Fitting an antibody to a Nif11 domain

The antibody covers a largely helical surface of a Nif11 domain-containing protein from Enterobacterales, where leucines and aromatic side chains lie among charged residues. All structures and outcomes here are computed, and none has been tested experimentally.

Target: MSVPLFEQFYQQGKKDKLAGVSREQAQQQADYFSSPAFLDAIQRESEFAGKTYSQSQNKKWRLLLSQEAAGAYWDGYEGRK

Starting antibody Fv: VH: QVQLQESGPGLVKPSETLSLTCTVSGGSISTRNWTWIRQPPGKGLEWIGYILSLELTDYNPSLKSRVTISVDTSKSQFSLKLSSVTAADTAVYYCATIHLGSSEGSLYLGVWGHGTTVTVSS VL: DIQMTQSPSSVSASVGDRVTITCRASQGIGKALAWYQQKPGKAPKLLIYAASSLQSGVPSRFSGSGSGTDFTLTISSLQPEDFATYYCQQLDVDGSTFGQGTKVEIK

Computed backbone of the complex, before any changes:
């Protein structure tokens, strides 16, 4: 993973697996990455702050952010490199 | 690591539909964003379209009326259909992953398939 | 629609030379630019993303710079394996445009 932000989600997935977090509980964590609270926080911390996007563009960016975070988490949980 | 392989017929007749499949291995199809790219013989690369989060598609405006990208999660495949083909659609077709770069808002294509040649000929 | 213009179309250089390839966007794209290397008969390979970030496993002789509309890929000391065509790419949520390519030939 080339983005430091998403590295933390990879490591969280890895830790959860080692801690015995069930797949059902892991799915709940992955679902959080599509929540407004998560996406608003990520967008505030990124270089997206201060940029004006159309409603359609912002929807696409939020889907992309959600997928990258969840993907990193699942890669860590499933032991994918 | 994710690996991608394109498959489909190498020869397609004019006016028919070109149909290609990209098979995903070494990772889950639901954890990435996917795109199709093509390259006509001796020419540069042209973006065809993408699918984000298994649901939101967008396409190159020059192809939008003829192209559909879809996903079959049970087969770990995503597909390209391009209708009403002509000789201009002869190209090597690639599938690839879309990634978000470290500078946020910077997207790139990290993993590419090997490419499959499609010739449109009568 | 954003147009990406590369220059030069081709360059002929010797092993050890410094090679510079430029890419210009028709409107500002920030740092949303990637560079790819493609050898004959092979798929493109990512070298640089976000204008200047080196992909893992890519030799440090490759570097990228620029922001806005003007971008540069530099090979600090050309090696025989760097014979290839290089493409820049703009990609955002509204789509993508590639530059037309720059062929690097070893003298």

Numbering runs sequentially along each chain. Antibody residues are marked HC (heavy chain) or LC (light chain), and unmarked residues belong to the target. Each candidate is built on and compared with the current lead, initially the starting antibody.

How would predicted binding shift with HC p.Glu55Asn/p.Ser103His? It would probably not shift. HC position 55 has no lasting contact either way, and HC His103 only grazes Glu47, as the serine does. The current lead stays.

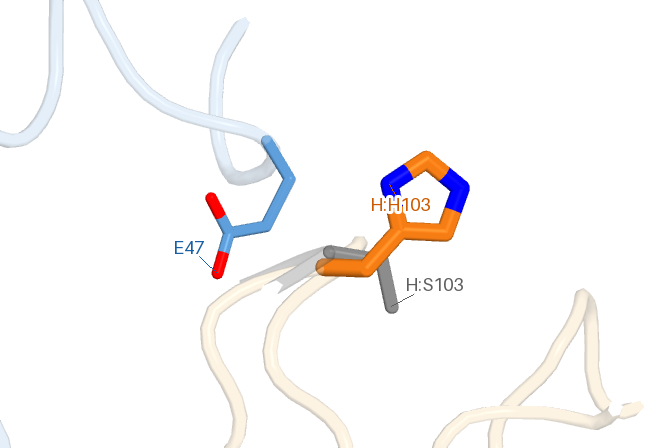
HC p.Ser103His beside Glu47, with the old side chain gray, the new one orange and target residues blue. In every panel, a dashed line is a polar contact in that particular model; a bond that most other predictions lack is treated as absent in the text.

Would HC p.Tyr50Trp/p.Ser102Tyr be worth keeping? Not especially, as predicted binding barely changes. HC Trp50 gives up a faint touch on Lys60, while HC Tyr102 reaches Ser2 and Glu47 from a previously idle position. The added contacts bring no net benefit.

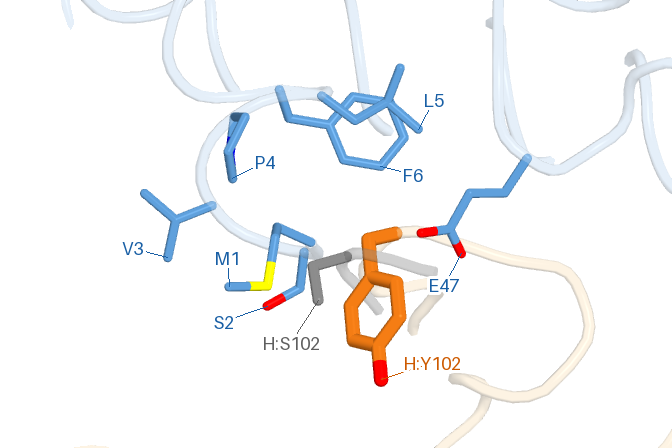
HC p.Ser102Tyr with Met1 through Phe6 and Glu47.

Is HC p.Leu56Ile/p.Glu104Asp likely to gain or lose affinity? Likely neither, so the current lead stands. HC Ile56 covers Lys59, Lys60 and Leu63 just as leucine does. HC Asp104 sits against the like-charged Glu47, with no evident net penalty.

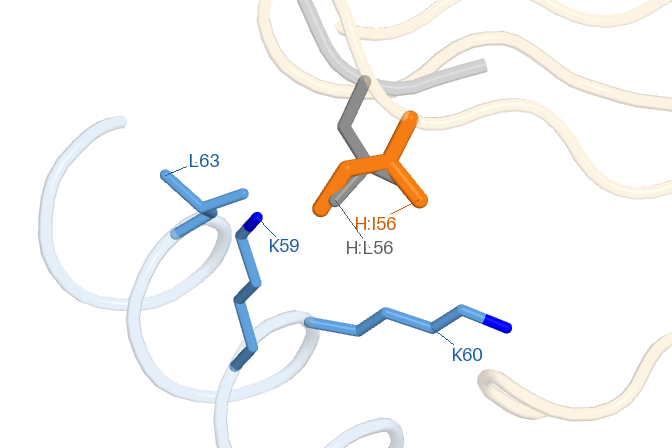
HC p.Leu56Ile with Lys59, Lys60 and Leu63.

Is HC p.Ile98Leu/p.Gly105Phe predicted to bind more strongly? Yes, it appears to, and it becomes the current lead. Where glycine only brushes the target, HC Phe105 nestles among Leu5, Ile42, Ser46, Lys51 and Trp61, with a backbone hydrogen bond to Lys51. HC Leu98 trades a faint Glu68 contact for packing against Leu64. Burying nonpolar surface plausibly helps, though either mutation could be responsible.

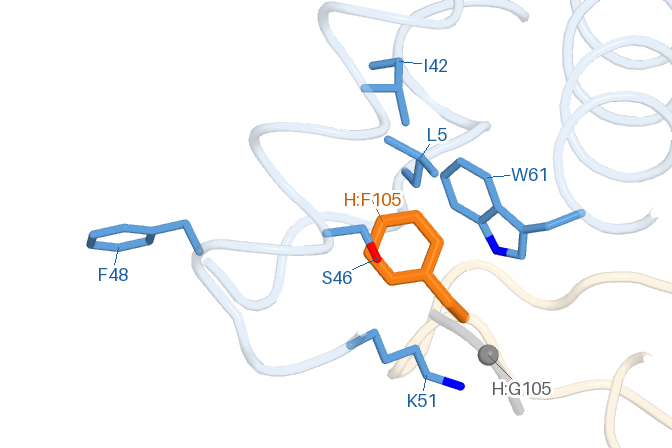
HC p.Gly105Phe among Leu5, Ile42, Ser46, Lys51 and Trp61.

Does HC p.Glu55Tyr/p.Leu98Lys make the modelled association less stable? Yes, much less, and it is dropped. The candidate cannot be placed reliably on the target, so its contacts are unknown. HC Glu55 has no steady partner to lose, but a charge replacing HC Leu98 beside Leu64 could be costly.

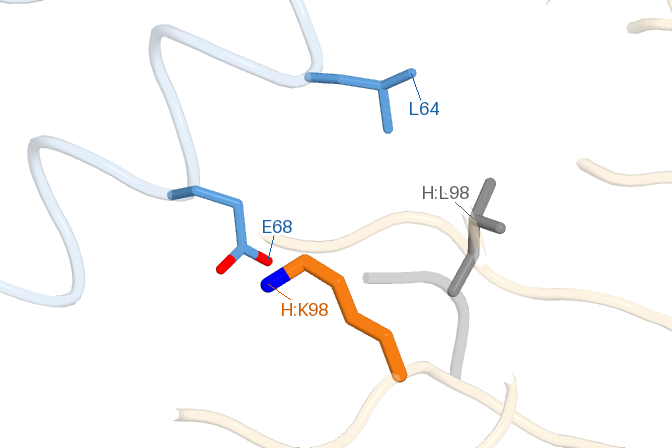
HC p.Leu98Lys laid onto the earlier design's pose, near Leu64 and Glu68.

How would predicted binding shift with HC p.Ser102Thr/LC p.Asp94Val? It would likely weaken, so neither is kept. In the current lead, HC Ser102 touches Pro4 and hydrogen-bonds to the Leu5 backbone, and threonine does neither. LC Val94 still touches Gln57 but cannot supply aspartate's hydrogen bond to it or the salt bridge to Lys60.

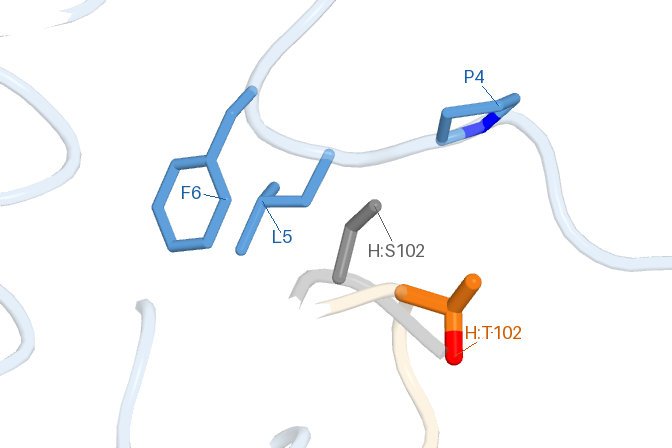
HC p.Ser102Thr beside Pro4, Leu5 and Phe6.

Would HC p.Leu98Asn/p.Ser102Arg be worth keeping? No, predicted binding declines. HC Asn98 leaves Leu64, and the long HC Arg102 meets Tyr10 instead of Pro4 and Leu5. The antibody shifts position, and HC Leu100 loses its packing against Phe6, Leu65 and Glu68, which new contacts elsewhere apparently cannot repay.

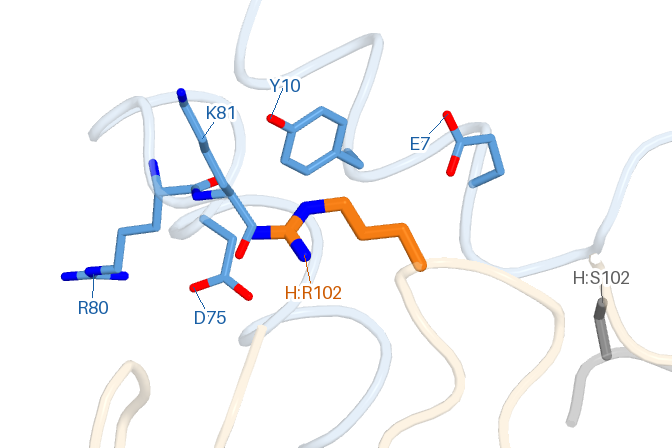
HC p.Ser102Arg with Glu7 and Tyr10, the old binder laid onto the new pose.

Is LC p.Asp92Asn/p.Val93Arg likely to gain or lose affinity? Likely to lose a great deal, and it is set aside. LC Asn92 drops a faint Tyr53 contact. LC Arg93 retains valine's contacts with Tyr53, Gln57 and Trp61 but loses Lys60, whose positive charge may repel it.

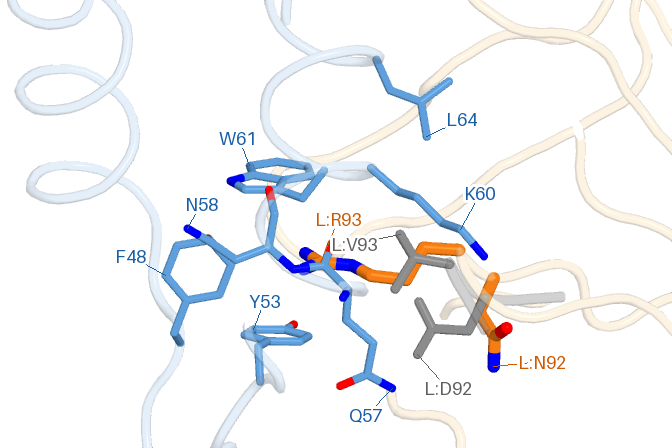
LC p.Asp92Asn/p.Val93Arg near Tyr53, Gln57, Lys60 and Trp61.

Is HC p.Glu104His/LC p.Ala32Asp predicted to bind more strongly? Yes, much more strongly, making it the current lead. LC Asp32 forms a salt bridge with Lys51 where alanine has no steady contact. HC position 104 only skims Lys51 before and after. The new charge pair is the likeliest explanation, although it is not tested alone.

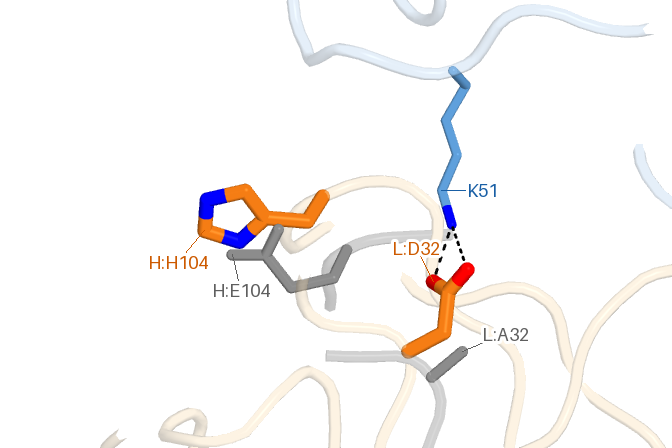
HC p.Glu104His/LC p.Ala32Asp around Lys51.

Does HC p.Leu52Ile/p.Ser106Ala make the modelled association less stable? No, it becomes more stable, and this candidate takes over as the current lead. HC Ile52 keeps Leu63 and Leu64 but releases Lys60, while HC Ala106, like serine, hardly meets Lys51. Direct contacts explain little, but HC Phe105 adds Phe6 and regains its backbone bond to Lys51, suggesting a better-seated loop.

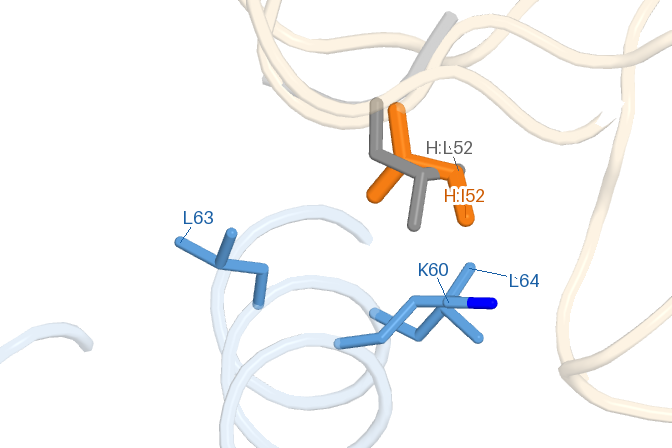
HC p.Leu52Ile with Lys60, Leu63 and Leu64.

How would predicted binding shift with HC p.Thr31Ser/p.Ser53Ile? It would likely weaken, leaving the current lead in place. HC Ser31 loses a faint Trp74 contact, and HC Ile53 meets the same Leu63 and Gln67 as serine. The extra bulk may displace neighbors, since HC Leu56 lifts off Lys59 and Lys60.

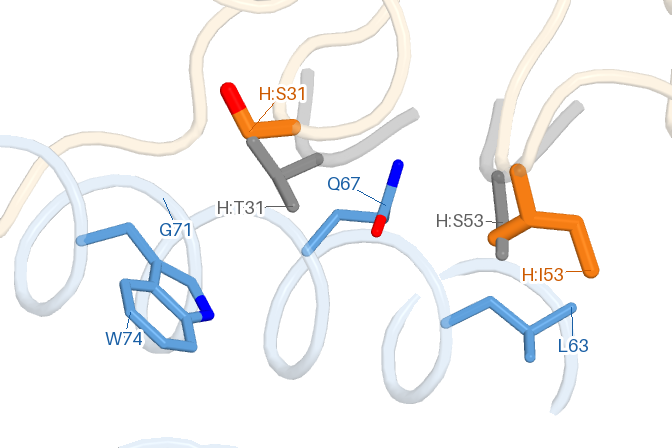
HC p.Thr31Ser/p.Ser53Ile near Leu63, Gln67, Gly71 and Trp74.

Would HC p.Ser102Ile/LC p.Val93Trp be worth keeping? No, predicted binding declines sharply. HC Ile102 lies against Leu5 and Phe6 but lacks the hydroxyl that bonds to both backbones in the current lead. LC Trp93 keeps valine's partners and adds Leu64 and a backbone bond to Lys60. Lost hydrogen bonds or crowding by the larger ring may outweigh those additions.

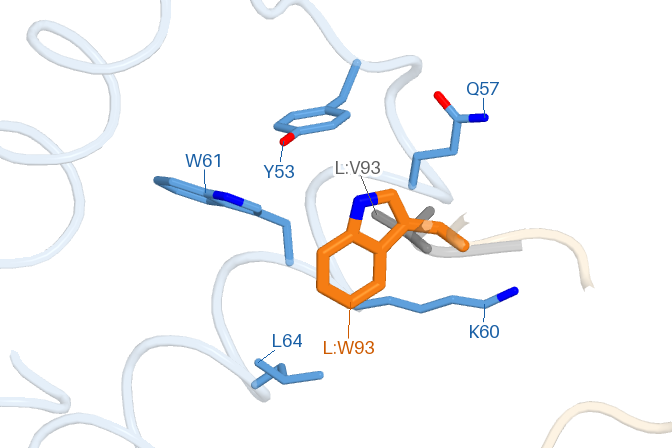
LC p.Val93Trp with Tyr53, Gln57, Lys60, Trp61 and Leu64.

Is HC p.Phe105Leu/LC p.Asp32Gly likely to gain or lose affinity? Likely to lose heavily, and it is discarded. HC Leu105 touches Phe6, Ser46 and Phe48 but misses much of phenylalanine's pocket, including Leu5, Ile42, Trp61 and Leu65. LC Gly32 removes the Lys51 salt bridge. Both losses probably matter, in unknown proportions.

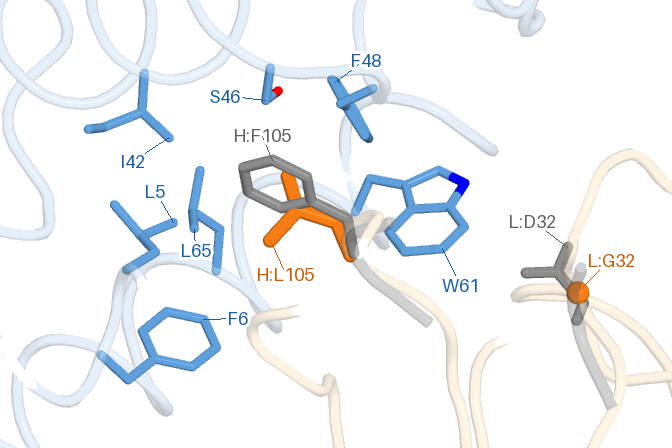
HC p.Phe105Leu/LC p.Asp32Gly with Leu5, Phe6, Ile42, Trp61 and Leu65.

Is HC p.Thr31Leu/p.Ser53Gln predicted to bind more strongly? No, it appears to bind more weakly and is not kept. HC Leu31 firms up the contact with Trp74, and HC Gln53 hydrogen-bonds to Gln67 where serine simply rests against it. However, HC Arg32 loses a salt bridge to Glu68 and HC Leu56 leaves Lys59, so the local gains may disturb the wider fit.

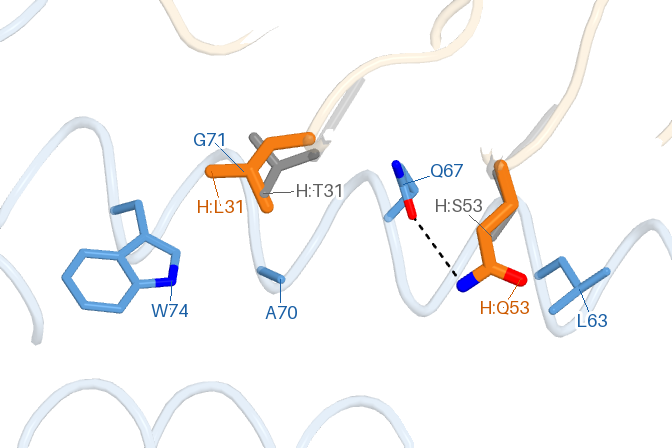
HC p.Thr31Leu/p.Ser53Gln near Leu63, Gln67 and Trp74.

Does HC p.Leu98Ile/p.Ser102Asn make the modelled association less stable? Yes, and the current lead stays. HC Leu98 by now only grazes Leu64 and Glu68, so isoleucine has little to lose. HC Asn102 touches Val3 and Pro4 without serine's bonds to the Leu5 and Phe6 backbone, suggesting that polarity alone is not enough here.

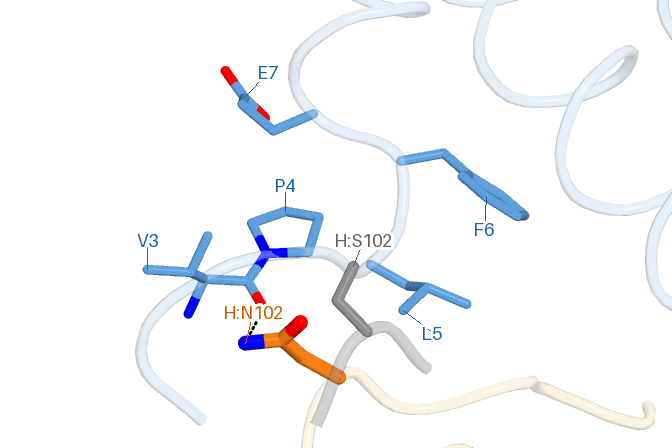
HC p.Ser102Asn with Val3 through Glu7.

How would predicted binding shift with HC p.Arg32Gly/p.Phe105Tyr? It would likely weaken greatly, so both are rejected. HC Gly32 forfeits arginine's salt bridges to Glu68 and Asp75. HC Tyr105 gains a hydrogen bond to Glu45 but loses Phe6, Ile42 and Trp61, perhaps because its hydroxyl draws the ring away from them. The two effects cannot be separated.

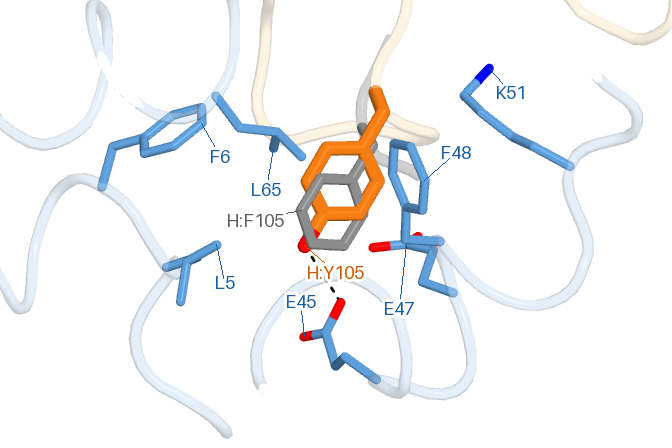
HC p.Phe105Tyr with Leu5, Phe6, Glu45, Lys51 and Leu65.

Would HC p.Ile52Thr/LC p.Asp94Asn be worth keeping? No, predicted binding declines. The smaller, more polar HC Thr52 holds Leu63 but loses Leu64. LC Asn94 preserves the hydrogen bond to Gln57 but, being neutral, cannot form the salt bridge to Lys60.

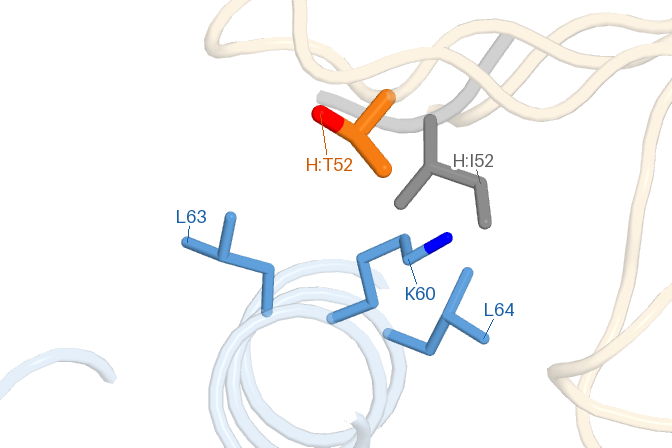
HC p.Ile52Thr with Lys60, Leu63 and Leu64.

The best design overall carries HC p.Leu52Ile/p.Ile98Leu/p.Glu104His/p.Gly105Phe/p.Ser106Ala and LC p.Ala32Asp. It is predicted to bind far better than the starting antibody, with a confidently modelled interface.

Final sequence: VH: QVQLQESGPGLVKPSETLSLTCTVSGGSISTRNWTWIRQPPGKGLEWIGYIISLELTDYNPSLKSRVTISVDTSKSQFSLKLSSVTAADTAVYYCATLHLGSSHFALYLGVWGHGTTVTVSS VL: DIQMTQSPSSVSASVGDRVTITCRASQGIGKDLAWYQQKPGKAPKLLIYAASSLQSGVPSRFSGSGSGTDFTLTISSLQPEDFATYYCQQLDVDGSTFGQGTKVEIK

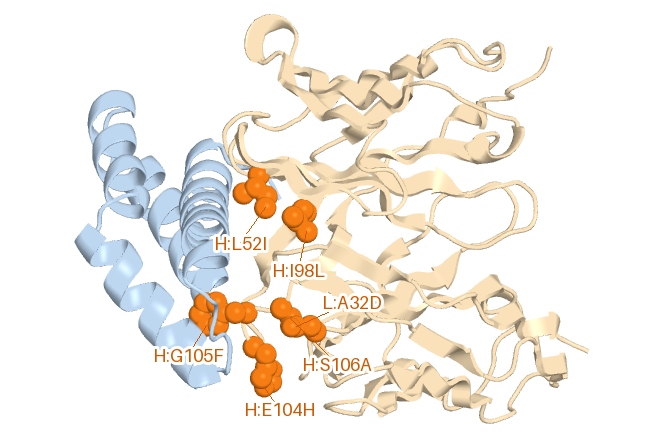
The final complex, with the target pale blue, the binder pale orange and side chains that differ from the start as orange spheres.

The predictions favor a nonpolar center: phenylalanine at HC 105 in the pocket lined by Leu5, Phe6, Ile42, Trp61 and Leu65, with leucine at HC 100 sharing that patch. Aliphatic side chains at HC 52, 56 and 107 cover the stretch around Leu63 and Leu64, and a compact valine suits LC 93 against Tyr53 and Trp61.

Around this center, they favor complementary charges: aspartate at LC 32 for Lys51, aspartates at LC 94 and HC 58 for Lys60, and arginine at HC 32 for Glu68 and Asp75. With HC Phe105 present, serine at HC 102 suits the backbone of Leu5 and Phe6. Since mutations come in pairs, individual preferences remain inferences, but the predictions argue against removing these charges, enlarging HC 53, HC 102 or LC 93, placing polar groups at HC 98, or swapping HC Phe105 for leucine or tyrosine.